Point mutations of a nanobody against the archaeal UPF0235 protein EYG36_05570

The target was the archaeal UPF0235 protein EYG36_05570, or a domain of it: MPPDWLREADGASILDIYVQASANKTEIIGIEPWRERLKISVTARPRGGEANREVLQALAEWTGARASELSIVSGHSSRRKSVRIERIGPSRINALLED

The starting binder was a nanobody (VHH): EVQLVESGGGVVQPGGSLRLSCAASGFTLSDNDMYWYRQAAGIERELIASIDYEGETFYVKSVKGRFTISRDNSENTMYLQMNSLRAEDTGLYYCAKHRPRYSGGVGPNPSRGTYWGQGTLVTVSS

Here is the predicted structure of the unmutated complex.
Amino acid sequence: MPPDWLREADGASILDIYVQASANKTEIIGIEPWRERLKISVTARPRGGEANREVLQALAEWTGARASELSIVSGHSSRRKSVRIERIGPSRINALLED
Amino acid sequence: EVQLVESGGGVVQPGGSLRLSCAASGFTLSDNDMYWYRQAAGIERELIASIDYEGETFYVKSVKGRFTISRDNSENTMYLQMNSLRAEDTGLYYCAKHRPRYSGGVGPNPSRGTYWGQGTLVTVSS
Repeated sequence: MPPDWLREADGASILDIYVQASANKTEIIGIEPWRERLKISVTARPRGGEANREVLQALAEWTGARASELSIVSGHSSRRKSVRIERIGPSRINALLED
Repeated sequence: EVQLVESGGGVVQPGGSLRLSCAASGFTLSDNDMYWYRQAAGIERELIASIDYEGETFYVKSVKGRFTISRDNSENTMYLQMNSLRAEDTGLYYCAKHRPRYSGGVGPNPSRGTYWGQGTLVTVSS
């Protein structure tokens, strides 16, 4: 069965993520099966745009996508967010996780 | 350098209890997600429980309600309290720290692969 946290839409990937702010460092940690979300820690405080910007920057660097091709499509004020990454399909994201 | 040392294993009867310890060095345990795995003979290691750096815990179904993770940040130590032990809980128990998939910061990732302790043996026998 396809994973619930990673979907394809119109040639883009939609990632369901879980964000922990105010961490000591920025990391893409991985998938925990019971959360069914990609866990990401960021150093910014949980306020507004700084944590969200840091999340998108980390995802861009990890995937090789341009920052302009990433956007938060739900959960702007929540630890549980969905991020759209243009022009990168789920198989590429899965390959990065297995590496 | 990251090191994990498990202790507290032993032989107990079904229904008994044990508390395992995982002493960490080379990193701050409370700043990291931490995991407990177990391995029965002839079987792959299985994840059984985790605690994130905010203290939120998760348990697999077979141990939920019987096992409890805790930690003592002043001793940089994580614990696994195991109650109502069953024969199928027999195995080597490992604590672990996973590698991140991406780390902000340039250069080789020195935390490639999962860090494991040596394991501590739990035997539940009647």

The site centred on a target strand running from E27 to E32 and the loop after it, P33 to R35. Around these lay the target's Q20, the basic K39 and R79, and a helix bearing A58, E61 and W62. In the starting design, the binder's CDR3 loop paired its backbone with target T26 and I28 and reached the helix, while acidic residues in CDR1 and CDR2 formed salt bridges with target R35, K39 and R79.

All structures and binding outcomes here were predicted by a computer model, and none was measured. Residues are numbered sequentially along each chain, without an antibody numbering scheme. Each round made one mutation in the best binder so far, called the incumbent.

In round 1, the E54R variant looked like a worse binder than the starting design in the prediction. Binder E54, in CDR2, had rested against and hydrogen-bonded to target Q20 and formed a salt bridge with target R79. The arginine variant could not be placed reliably, so its contacts were unknown, but facing R79 with another positive charge was a likely cause.

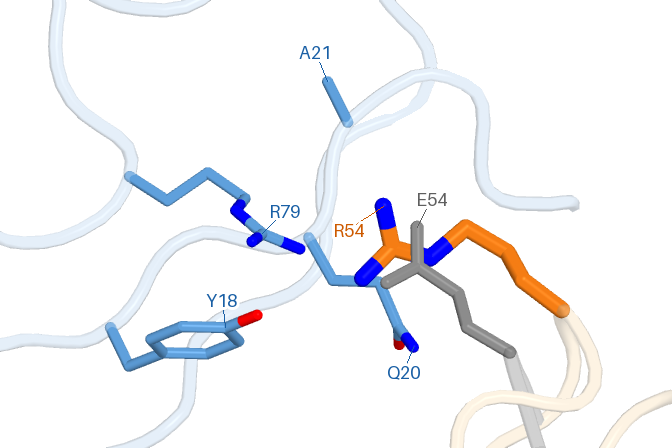
Binder mutation E54R beside target Y18, Q20 and R79, with the old side chain in gray, the new one in orange and target residues in blue. Dashes in these pictures mark polar contacts in a single prediction; the text counts only contacts that most of the models share.

In round 2, the Y102L variant was predicted to be a far weaker binder than the incumbent. Binder Y102, in CDR3, had paired its backbone with target I28, lain against target I28, A58, E61 and W62, and hydrogen-bonded to E61. Leucine gave no dependable binding geometry. It has neither the ring nor the hydroxyl of tyrosine, which suggested that hydrophobicity alone was insufficient here.

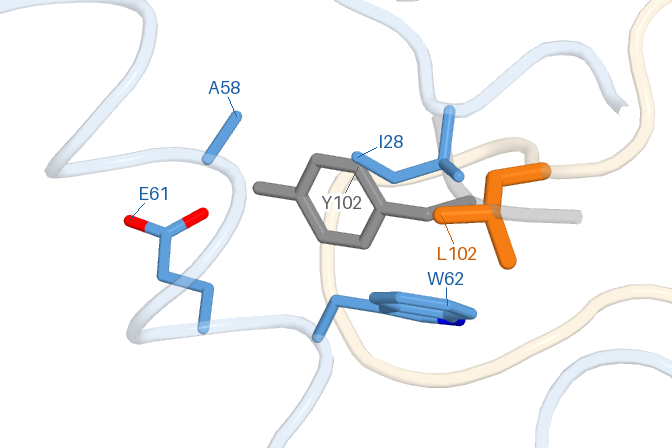
Binder mutation Y102L with target I28, A58, E61 and W62.

In round 3, the computed outcome of H98M was a large improvement in target engagement, and the variant became the incumbent. Binder H98, in CDR3, had made no lasting contact, whereas methionine settled against target I29 and G30. Its flexible, nonpolar chain probably suited this stretch of strand better than a polar ring. The binder also shifted: its Y35 and L47 met target P33, its S50 hydrogen-bonded to target W34, and its R101 stopped packing against target I28. Some of the gain may have come from this repositioning.

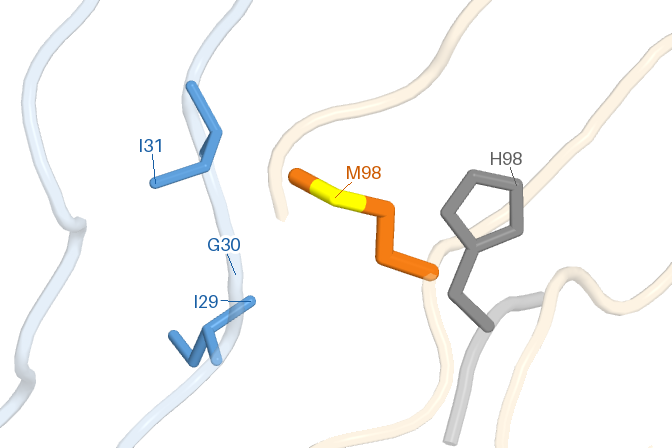
Binder mutation H98M with target I29, G30 and I31.

In round 4, the G104I variant's in silico affinity improved over the incumbent, and the mutation was carried forward with H98M. The CDR3 glycine had offered only a backbone hydrogen bond to target T26. Isoleucine kept that bond and added packing against target T26, A58 and E61, taking over the A58 contact from binder Y102. Nearby, binder P100 and R101 gained contacts with target I29, and binder S103 packed against target E27. The branched side chain appeared to fill space that glycine had left empty.

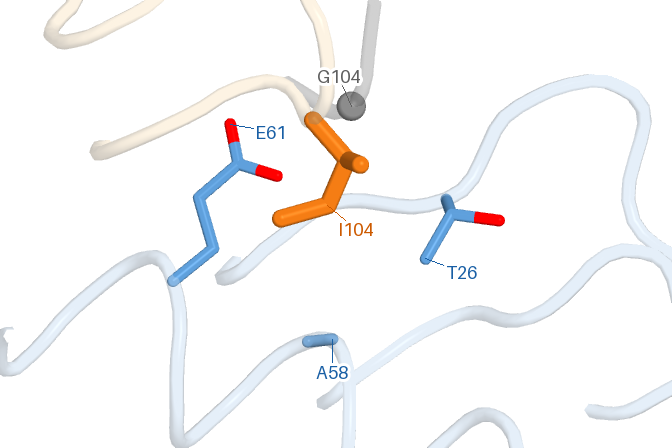
Binder mutation G104I with target T26, A58 and E61.

In round 5, the model indicated that Y102V probably impaired recognition severely. Valine preserved the backbone bond to target I28 and still touched target I28 and W62, but it lost both the packing and the hydrogen bond that tyrosine had made with target E61. The position therefore seemed to need a side chain able to span from the strand to E61.

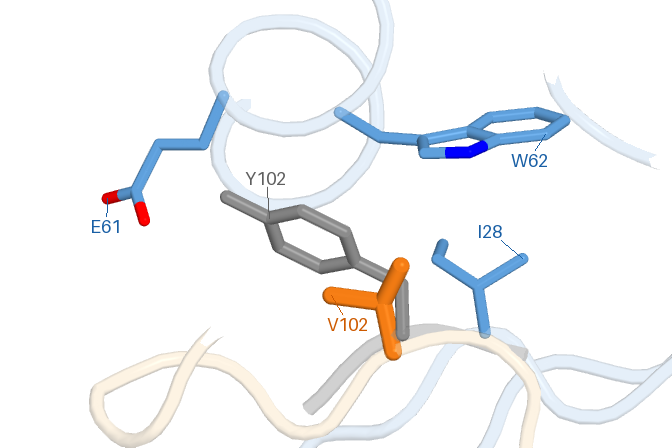
Binder mutation Y102V with target I28, E61 and W62.

In round 6, the sequence containing R112K was predicted to bind about as tightly as the incumbent and was not adopted. Binder R112, in CDR3, had hydrogen-bonded to the backbone of target E98. Lysine instead lay against target D99, and the bond between binder D31 and target N24 disappeared. Either basic residue appeared acceptable beside the acidic end of the target chain.

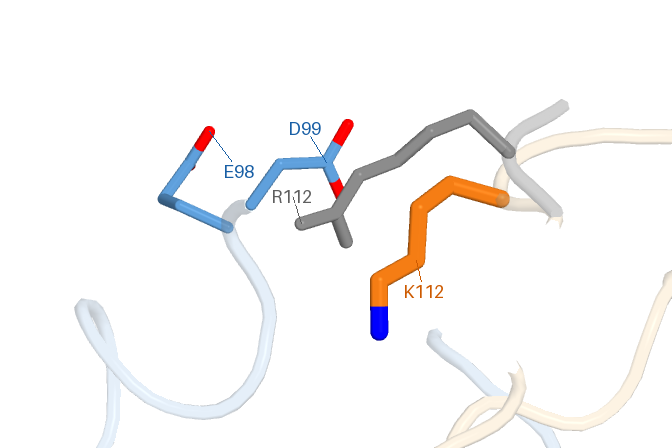
Binder mutation R112K with target E98 and D99.

In round 7, the modelled Y35I variant looked like neither a better nor a worse binder, so the incumbent stood. Binder Y35, in CDR1, had touched target P33, and isoleucine reached both P33 and W34. Binder D33 and M98 gained packing against target W34 and E32 respectively, but other contacts were lost, including the hydrogen bond from binder S50 to W34. These changes may have cancelled out.

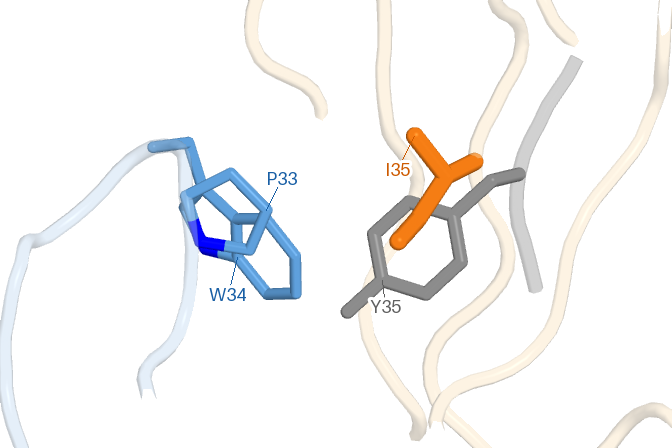
Binder mutation Y35I with target P33 and W34.

In round 8, the P100K variant was computed to be a much weaker binder than the incumbent. Binder P100 had rested on target E27 and I29, and with lysine the model found no trustworthy arrangement of the complex. Although a positive charge might seem suited to E27, proline probably mattered for its compact packing and for holding CDR3 in shape next to the paired backbone.

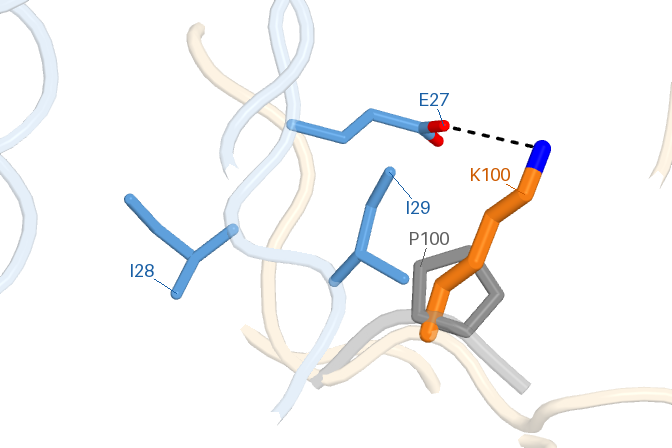
Binder mutation P100K with target E27, I28 and I29.

In round 9, the predicted outcome of D33E was a large loss of engagement. Binder D33, in CDR1, had formed a salt bridge with target K39 while lying near the like-charged target E32. Glutamate retained both features and added a hydrogen bond to target W34 and a salt bridge with target R35, while binder Y53 lost its packing against K39. These contacts did not explain so large a decline.

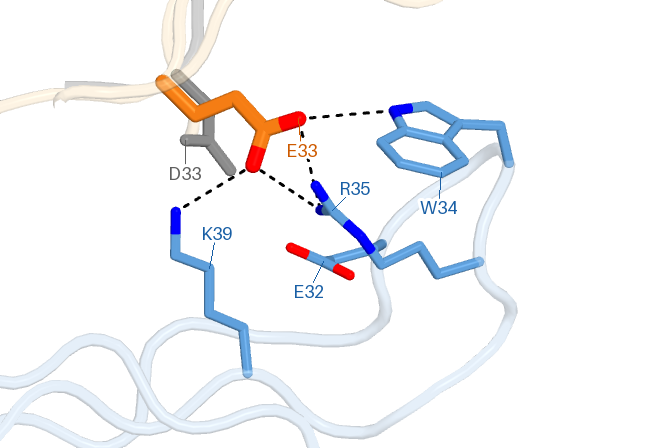
Binder mutation D33E with target E32, W34, R35 and K39.

In round 10, the Y53S variant's in silico affinity declined relative to the incumbent. The CDR2 tyrosine had covered target Q20 and K39, whereas serine made only a hydrogen bond to K39. New packing of binder D33 against K39 and binder E54 against target R79 apparently did not make up for the broad surface of the ring.

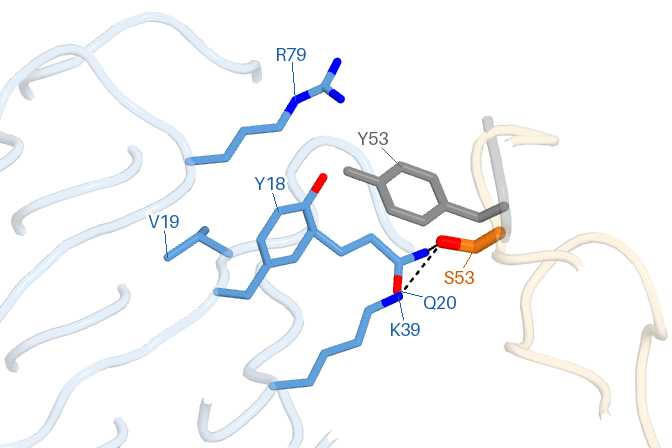
Binder mutation Y53S with target Y18, Q20, K39 and R79.

In round 11, Y102N probably caused a severe loss of recognition, according to the model. Asparagine touched target E27 and I28 and hydrogen-bonded to the I28 backbone, but the backbone-to-backbone bond at this position and the contacts with target E61 and W62 were gone. Binder P100 and R101 also lost contacts with target I29, and binder S103 lost its hydrogen bond to E27. A short polar residue thus seemed no more able than leucine or valine to replace tyrosine.

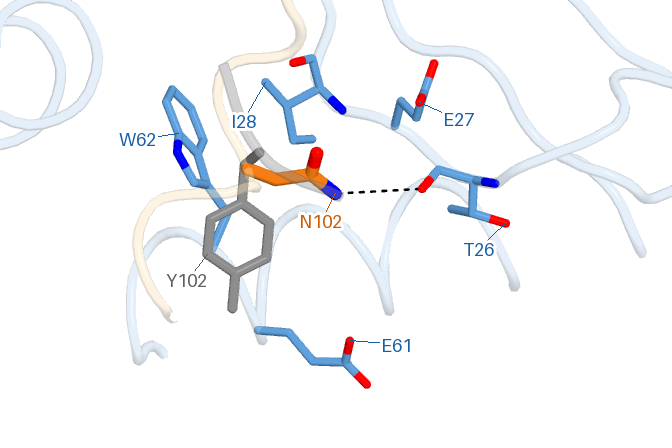
Binder mutation Y102N with target E27, I28, E61 and W62.

In round 12, the sequence containing T114F was predicted to bind more tightly and became the incumbent, retaining H98M/G104I. Binder T114, late in CDR3, had had no consistent partner, while phenylalanine reached target P33. Aromatic rings pack well against proline, which plausibly accounted for the gain. Elsewhere, binder E54 gained packing against target R79, and the contacts of binder D31 with target N24 and binder Y53 with target K39 were lost.

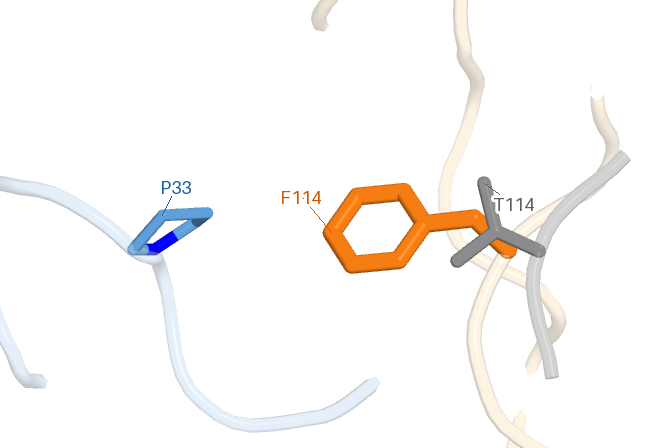
Binder mutation T114F with target P33.

In round 13, D33E was made on the new incumbent, and the modelled variant looked like a worse binder. Glutamate again reached target W34 and R35 and stayed near target E32, but this time it gave up the salt bridge with target K39. Because that bridge had survived in round 9, its loss could not explain both results. The longer acid may simply have fitted less well among these charged residues.

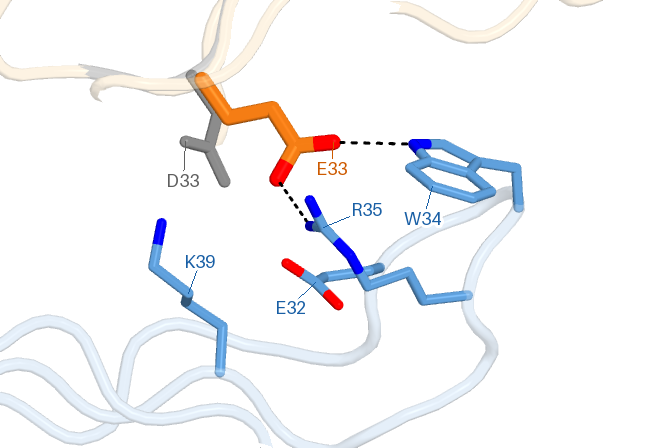
Binder mutation D33E with target E32, W34, R35 and K39.

In round 14, the D52E variant was predicted to be a weaker binder than the incumbent. Both acids at this CDR2 position formed a salt bridge with target R35, but glutamate also brought its charge close to target E32, as binder D33 ceased to lie near it. Binder L47 and S50 gained packing against target W34, while binder E56 lost it and binder F114 left target P33. The extra length may have disturbed the fit around this target loop.

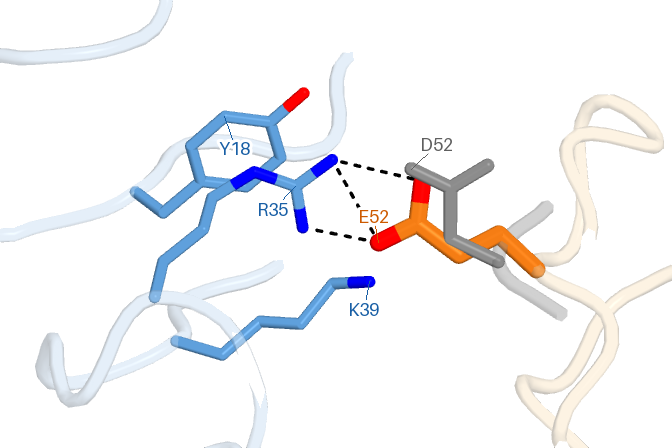
Binder mutation D52E with target Y18, R35 and K39.

In round 15, the computed outcome of R101L was essentially no change in engagement, and arginine was retained. Binder R101 had packed against target L97 and hydrogen-bonded to the backbones of target L97 and D99. Leucine instead lay along target I28, I29 and G30, while binder R112 picked up bonds to the backbones of target L96 and L97 and some packing elsewhere was lost. Both residues paired their backbone with I28 and I29, suggesting that this pairing mattered more than the side chain.

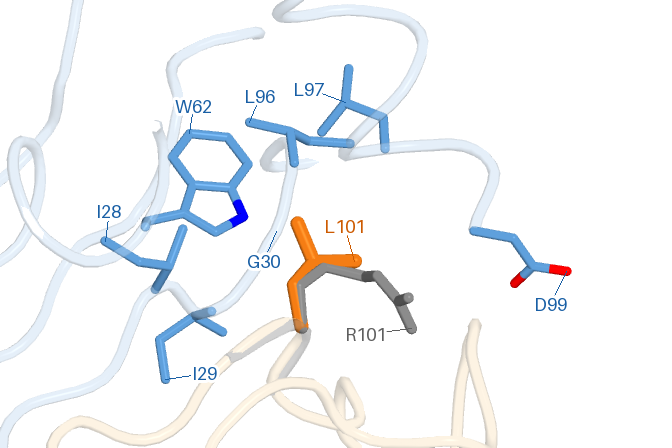
Binder mutation R101L with target I28, I29, G30, L97 and D99.

In round 16, the D33N variant's in silico affinity fell below that of the incumbent. Asparagine removed the like-charge pairing with target E32, hydrogen-bonded to target E32 and K39, and packed against K39, but it could not form the salt bridge. The attraction of aspartate to K39 apparently outweighed its repulsion from E32. With the glutamate results, this pointed to a preference for both negative charge and short length.

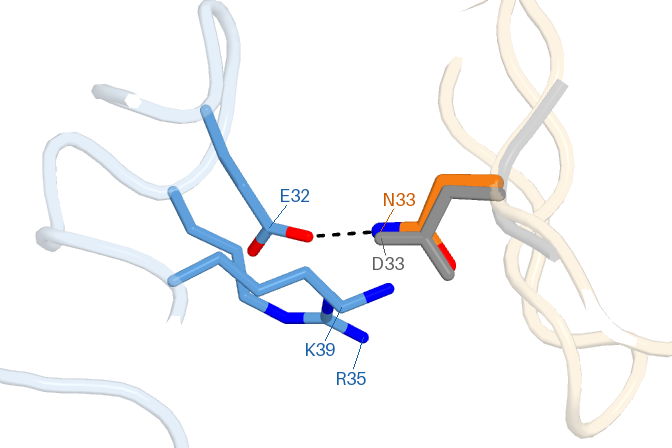
Binder mutation D33N with target E32, R35 and K39.

In round 17, the model suggested that S50G probably left recognition intact, and the incumbent was kept. Binder S50, in CDR2, had hydrogen-bonded to target W34, whereas glycine made no persistent contact. Binder D52 now packed against W34 and hydrogen-bonded to target Y18, and binder Y35 bonded to target E32, which may have compensated.

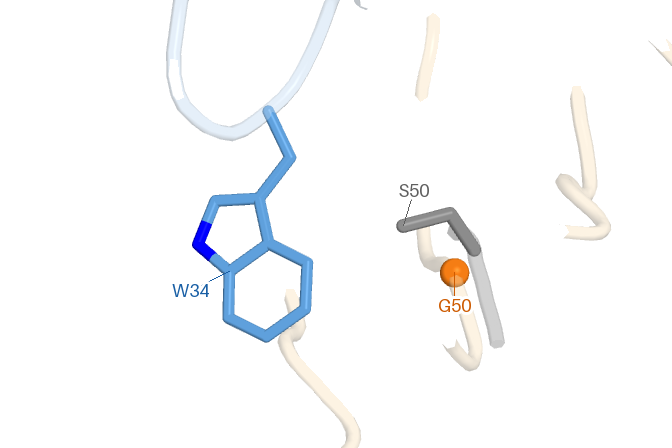
Binder mutation S50G with target W34.

The best design overall was H98M/G104I/T114F, which had a confidently modelled interface and was predicted to bind far better than the start: EVQLVESGGGVVQPGGSLRLSCAASGFTLSDNDMYWYRQAAGIERELIASIDYEGETFYVKSVKGRFTISRDNSENTMYLQMNSLRAEDTGLYYCAKMRPRYSIGVGPNPSRGFYWGQGTLVTVSS

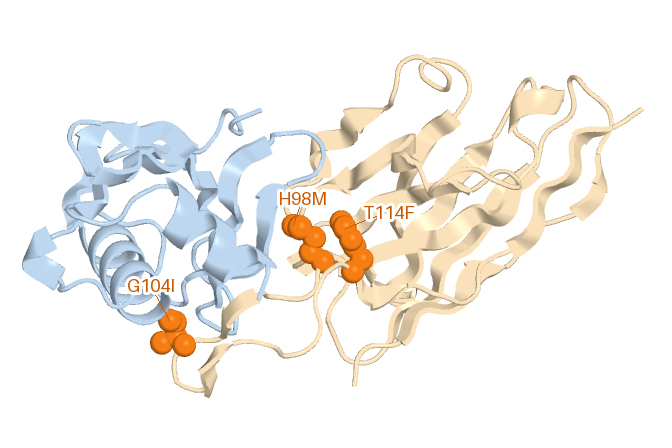
The whole final complex, with the target in pale blue, the binder in pale orange and the side chains of H98M/G104I/T114F as orange spheres.

Taken together, the predictions favored a binder whose CDR3 paired its backbone with target T26, I28 and I29 and surrounded that pairing with nonpolar packing. The preferred binder residues were methionine at 98 over target I29 and G30, proline at 100 against the strand, tyrosine at 102 reaching target E61 and W62, isoleucine at 104 between target T26 and the helix, and phenylalanine at 114 against target P33. In CDR1 and CDR2, they favored aspartates at 33 and 52 facing target K39 and R35, an aromatic ring at 53 over target Q20, and an acid at 54 facing target R79. Binder positions 35, 50, 101 and 112 each tolerated the one substitution tried. The predictions argued against replacing binder Y53 or Y102 with smaller residues, putting a positive charge at 54 or 100, lengthening the acids at 33 or 52, and neutralizing 33, even where such a change added contacts.